Sequence edits to a minibinder against an acyl-CoA thioesterase

The target is an acyl-CoA thioesterase from a Chloroflexota bacterium.

Target sequence: MPKRDFRFKHRLRVRWGECDAQGIVFNAQYMNYIEVAQAEYFRNLGMRHYSEEIRRRFDLATVKATLEYMAPTRVDDLLDIYTRVSRLGNSSITFVTEMYLSGQDAPCNKGEVIYANFDVATGVPRRIPDDIREMIKGFEGDLD

Starting binder sequence: SLAEVLQRVLRPRRFRGKVIILPFPGESEEGIDPALRRRAREAAEAEPGAEEPPVPVLAELRGRPVVILVIPRRS

Predicted structure:
């Protein structure tokens, strides 16, 4: 059910360095997986969001993050990481992430991260550029 | 990074539950404990099955103060 609400998935294999001595993924590592999947989300849209040109006018800072830890994962697991934008505000963007062990229907982790486009020069949030808004809306469909 | 902040907070290997990271307003040191307690109470009321108040942790993310609420899930 939640999987069909997503139009983007990134698959990764858990590496040994992401795990403790017993082969269990460190709890903090799931935030790195979320960030990797968000980068791949933007890449799928054709955006080089790490480029200096983009970062000058679209530079996200975390406003709120919620992670739900539902089941552990282990070294050599395959994770399917579903990512979508659930909301676009004037200066804010909300990402929703659900992670699944390959072949399982119940997620092992969920995330919701709210960012604001931050103007480095003024130190305040600023409008997400219209071209970026249209790129996301064109991919996701109906967003408010 | 956010992962580095979480690494200091999430010690249990088999953690199940919710972690909420919120901006913390720059109030005086005298106001920090009441704000943290209020945030912890709000999180506990929002999390079904929580039996203990979440333990708030004050941290810094990219030069800004944040509160991390750890809400363990009972089985």
């Amino acid at each position: 059910m939640p999987k069909r609400d997503f139009r983007f998935k990134h698959r990764l294999r858990v590496r040994w360095g992401e795990c403790d001595a017993q082969g269990i993924v460190f709890n903090a590592q799931y935030m790195n997986y979320i960030e990797v999947a968000q980068a791949e989300y933007f890449r799928n849209l054709g955006m080089r969001h790490y480029s200096e040109e983009i970062r000058r006018r679209f530079d996200l800072a975390t406003v709120k993050a919620t992670l739900e830890y539902m089941a552990p994962t282990r070294v050599d697991d395959l994770l399917d990481i579903y990512t979508r934008v659930s909301r676009l505000g004037n200066s804010s963007i909300t990402f929703v992430t659900e992670m699944y062990l390959s072949g399982q229907d119940a997620p092992c982790n969920k995330g919701e991260v709210i960012y604001a486009n931050f103007d480095v020069a003024t130190g305040v949030p600023r409008r997400i550029p219209d071209d970026i808004r249209e790129m996301i809306k064109g991919f996701e469909g109906d967003l408010d | 990074s956010l992962a580095e902040v979480l690494q200091r907070v999430l010690r249990p290997r088999r953690f199940r539950g919710k972690v909420i990271i919120l901006p913390f307003p720059g109030e005086s040191e005298e106001g920090i404990d009441p704000a943290l307690r209020r945030r912890a109470r709000e999180a506990a009321e929002a999390e079904p099955g929580a039996e203990e108040p979440p333990v708030p942790v004050l941290a810094e993310l990219r030069g800004r103060p944040v509160v991390i609420l750890v809400i363990p899930r009972r089985s």

All structures and binding outcomes described here are computational predictions, and none has been measured.

Design 1 makes the binder edit L22->R, and computed binding is essentially unchanged. In the binder's first strand, leucine rests against target K64, whereas arginine only grazes target V63 and K64. The starting binder remains the parent sequence.

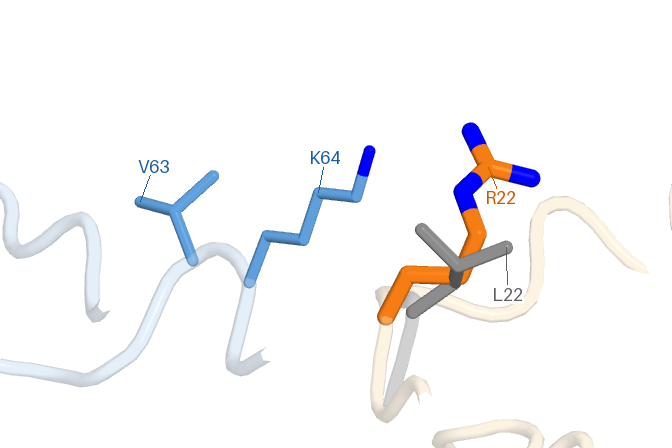
L22->R beside target V63 and K64, with the old side chain gray, the new one orange and target residues blue. These views use one predicted model apiece and draw its polar contacts as dashes; the text counts only contacts that most of the models share.

Design 2 combines L10->W, R14->M and I21->Y, and predicted affinity decreases. In the parent sequence, loop residue L10 contacts target N27 and Y69, R14 lies near the like-charged target R74, and strand residue I21 pairs with target A65. The variant has no reliable placement, possibly because the aromatic rings are too bulky.

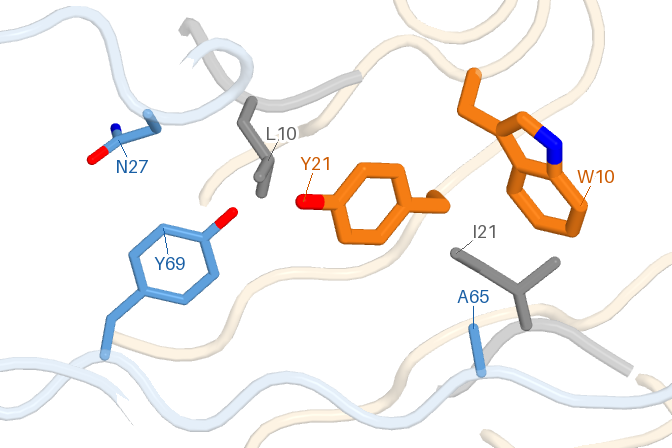
L10->W and I21->Y overlaid on the parent pose, with target N27, A65 and Y69.

With K18->F in design 3, computed binding goes down. The first-strand lysine lies against target T66, and with phenylalanine the binding mode becomes uncertain. A flexible, charged side chain may suit this polar surface better than a rigid ring.

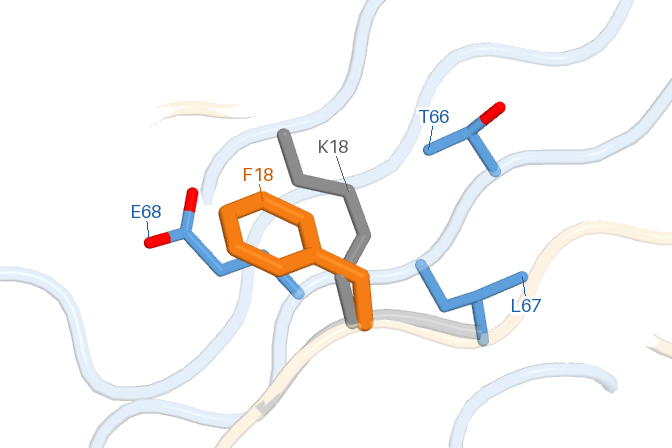
K18->F near target T66, L67 and E68.

Design 4 carries P12->Y, K18->F and L22->N, with a negative predicted effect. The original residues meet target N27, T66 and K64, respectively, but the variant cannot be positioned reliably. K18->F is unfavorable alone and may be enough to explain this.

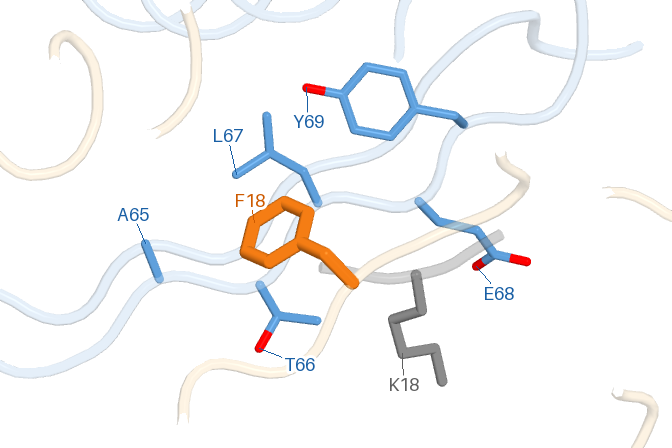
K18->F overlaid on the parent pose, along target A65 to Y69.

In design 5, V19->H and R62->E decrease predicted affinity. Binder V19 shares a backbone hydrogen bond with target L67 and leans on target Y69, while binder loop residue R62 has no persistent partner. No clear complex emerges, perhaps because histidine is too large or polar for the valine's site.

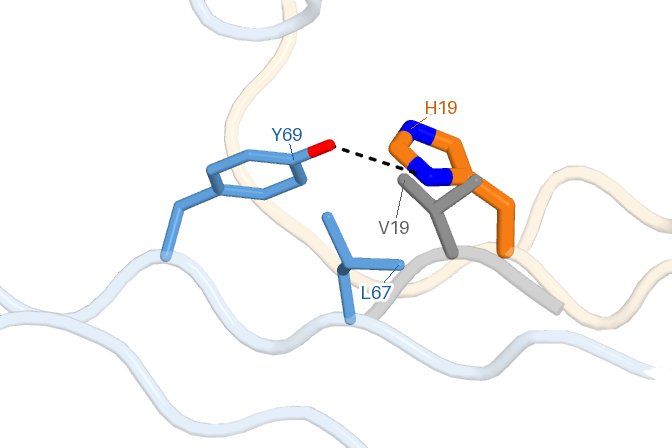
V19->H beside target L67 and Y69.

Design 6 introduces I21->K, and computed binding falls. Isoleucine meets target A65 through both backbone and side chain, whereas the lysine variant finds no dependable orientation. Placing a charge against this small nonpolar residue is probably costly.

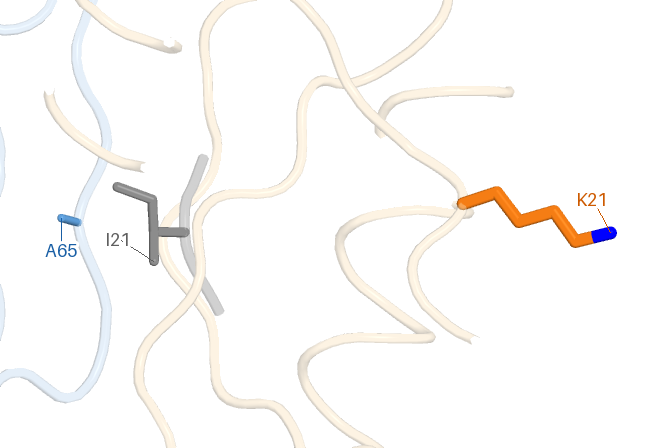
I21->K overlaid on the parent pose, with target A65.

For L2->H, R14->M and R64->K in design 7, the predicted effect is negative. Binder L2, in the first helix, contacts target M31, and binder R64, in the third strand, brushes target A61. The new pose is uncertain. Removing the binder charge near target R74 might help, but a poorer hydrophobic partner for target M31 could outweigh it.

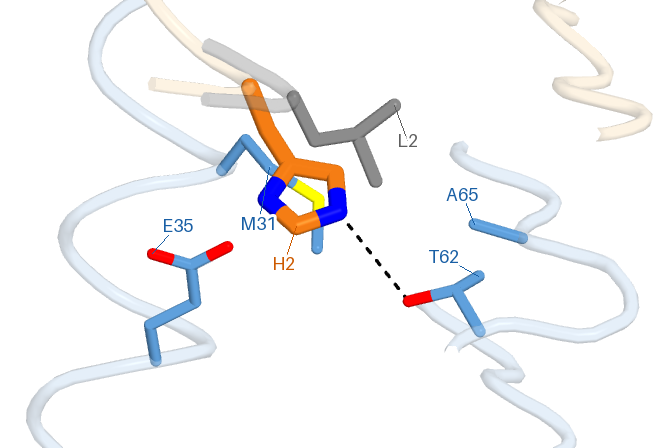
L2->H among target M31, E35, T62 and A65.

Design 8 pairs V19->S with L22->E, and predicted affinity drops. Both edits make the first strand more polar, replacing side chains that touch target Y69 and K64. Glutamate could in principle attract that lysine, but no trustworthy pose supports this.

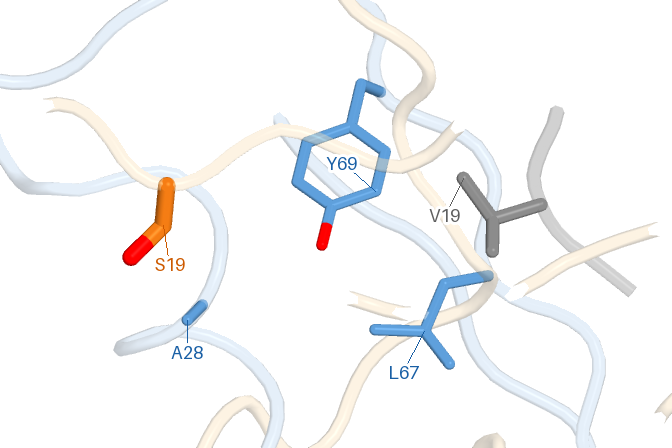
V19->S overlaid on the parent pose, with target A28, L67 and Y69.

Design 9 introduces L61->D, and computed binding goes up. The second-strand leucine skims target T62, while aspartate has no lasting contact, and binder L2 and L6 lose touch with target M31. These contacts do not explain the gain. This design becomes the parent sequence.

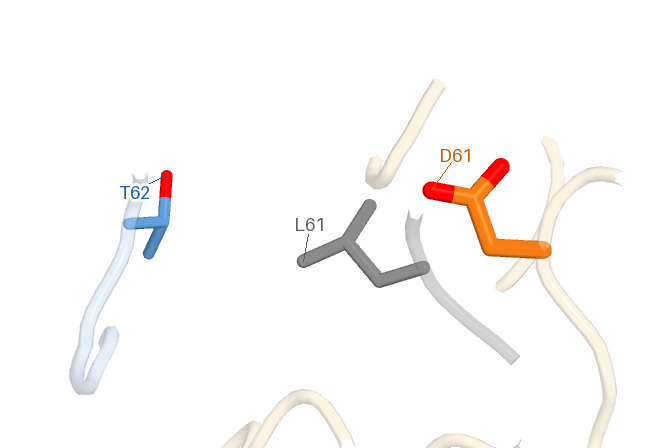
L61->D near target T62.

With P12->D and I20->V in design 10, predicted affinity increases. Binder loop position 12 keeps its backbone hydrogen bond to target N27, and strand position 20 still rests on target K64. The benefit may be conformational, but neither edit can be credited separately. Both are carried forward.

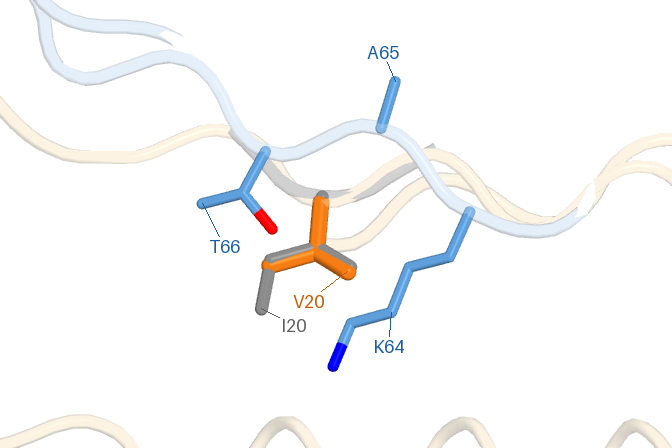
I20->V beside target K64, A65 and T66.

Design 11 combines Q7->Y, P23->G, G26->V and E27->A, and the predicted effect is positive. In the first helix, glutamine contacts only target A28, while tyrosine also reaches target F26 and hydrogen-bonds to target Q29. Binder P23 lies against target T62, whereas G23 forms a backbone hydrogen bond with target V63, plausibly because glycine has the amide hydrogen that proline lacks.

Binder loop positions 26 and 27 now lightly touch the region around target F118, which binder P25 also contacts. Binder L2 and L6 regain target M31, although binder L10 loses a backbone hydrogen bond to target N27. The contributions cannot be separated, and all four edits enter the parent sequence.

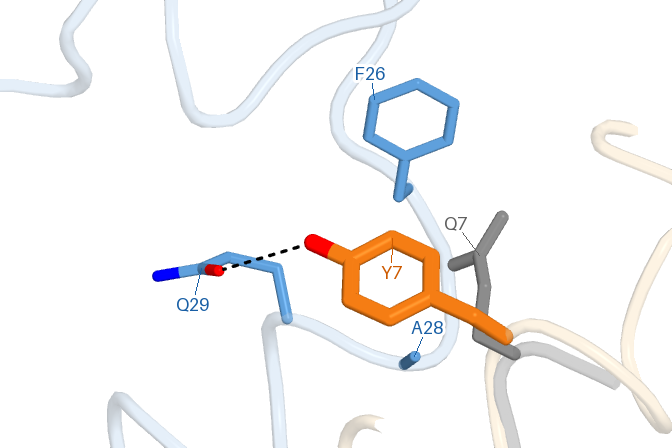
Q7->Y with target F26, A28 and Q29.

In design 12, I21->M lowers computed binding. Methionine preserves both the backbone bond and the packing with target A65, and binder R13 gains packing against target D20 and F26, so the contacts leave the decline unexplained. Branched isoleucine may support the strand better.

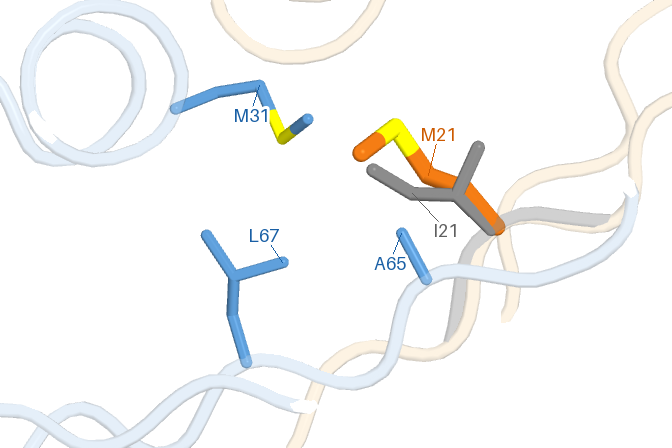
I21->M among target M31, A65 and L67.

Design 13 carries L22->R and P65->Y, and predicted affinity decreases. Arginine still meets target K64, but binder V20 no longer does, and third-strand position 65 has no steady partner before or after. Repulsion from the lysine or an altered binder fold could contribute, although L22->R alone is neutral in the starting sequence.

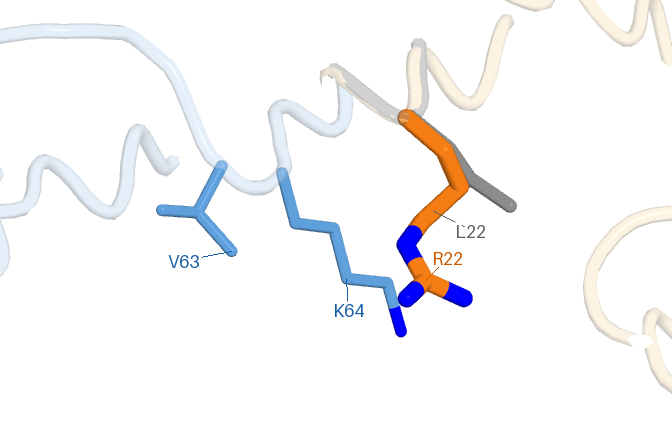
L22->R beside target V63 and K64.

The predicted effect of R11->K, L22->R and R41->E in design 14 is negative. Binder positions 11, in a loop, and 41, in the second helix, remain without stable target contacts, and position 22 stays against target K64. Sharing L22->R with design 13 casts suspicion on that edit, but the contacts show no cause.

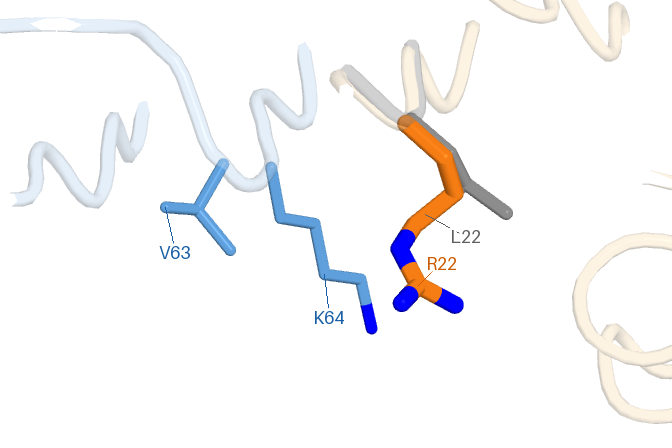
L22->R with target V63 and K64.

Design 15 makes Y7->L, V19->L, I21->W and R64->Y, and computed binding goes down sharply. The edits remove the hydroxyl available to target Q29 and the arginine that now forms a salt bridge with target D59. They also enlarge the side chains facing target Y69 and A65. No reliable pose remains, so lost polar bonds and crowding are only possible explanations.

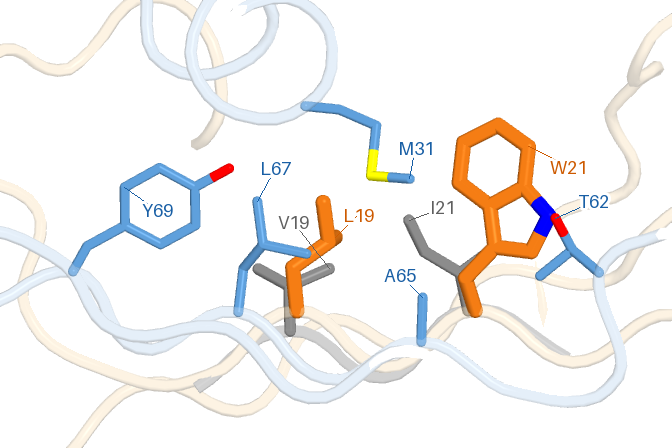
I21->W and V19->L among target M31, T62, A65, L67 and Y69.

With L6->S, V20->I and G23->L in design 16, predicted affinity decreases greatly. In the parent sequence, L6 covers target A28 and M31, V20 touches target K64, and G23 pairs with target V63. The variant's placement is unresolved. Serine may give up hydrophobic packing, and leucine may obstruct the strand pairing.

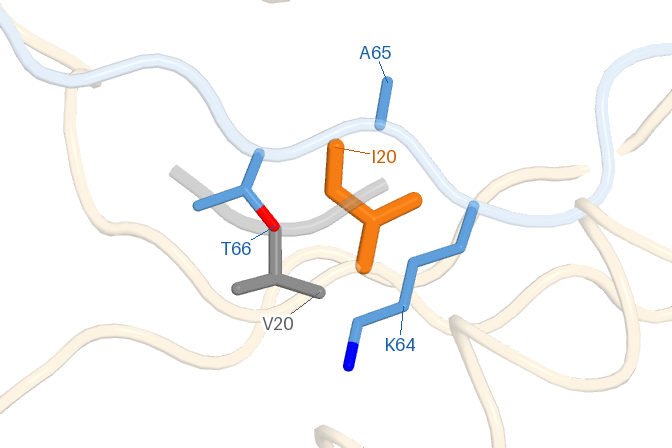
V20->I overlaid on the parent pose, with target K64, A65 and T66.

Design 17 combines E4->D, A35->E and V57->L, and computed binding goes up. These binder positions, in the first helix, second helix and second strand, have no persistent target contacts before or after, and binder L10 loses its packing with target N27 and Y69. The contacts do not account for the gain, which may arise within the binder's fold. All three edits are kept.

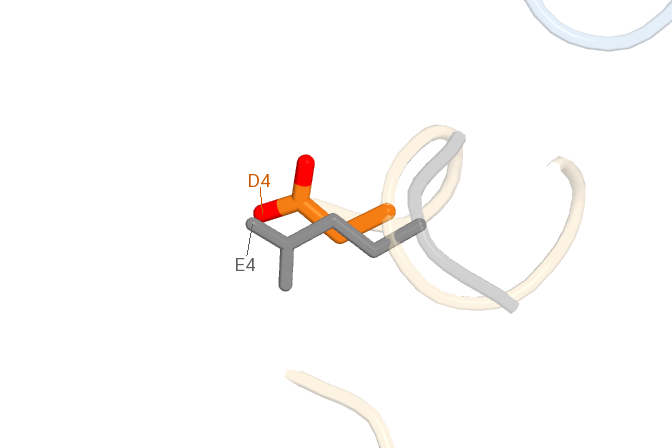
E4->D, with no target residue close enough to be drawn.

Design 17 is the best overall, with predicted affinity far above that of the start. It carries E4->D, Q7->Y, P12->D, I20->V, P23->G, G26->V, E27->A, A35->E, V57->L and L61->D.

Final binder sequence: SLADVLYRVLRDRRFRGKVVILGFPVASEEGIDPELRRRAREAAEAEPGAEEPPVPLLAEDRGRPVVILVIPRRS

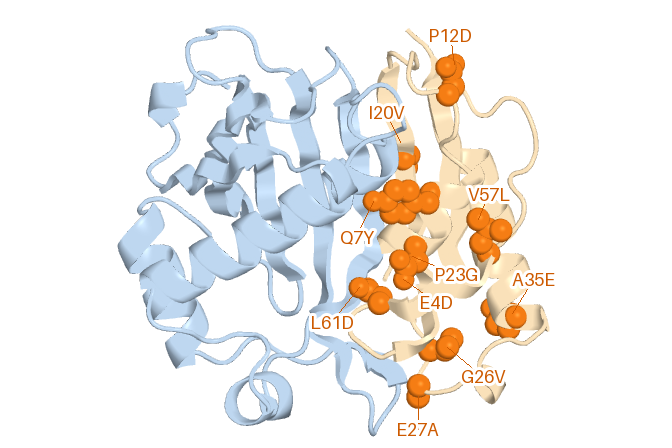
The final complex, with the target pale blue, the binder pale orange and side chains that differ from the start as orange spheres.

The predictions favor a binder strand whose G17, V19, I21 and G23 pair through the backbone with target Y69, L67, A65 and V63. Along it they prefer compact, branched hydrophobic residues at 19 and 21, lysine over phenylalanine at 18, and V20 and L22 against target K64. In the favored first helix, L2 and L6 cover target M31, and Y7 offers a ring to target F26 and a hydrogen bond to target Q29.

Polar contacts complete the modelled interface. Binder R13, E47 and R64 form salt bridges with target D20, K64 and D59, respectively, and binder R62 hydrogen-bonds to target Q38 and Y115. Aspartate is preferred to leucine at binder position 61, where it ultimately bonds to target T62 despite the nearby target E35. The predictions disfavor lysine or methionine at binder position 21. Less certainly, because the evidence comes from combined edits, they also disfavor bulky or polar residues at 19 and 21, polar residues at 2 and 6, leucine at 23, and the loss of binder Y7 or R64.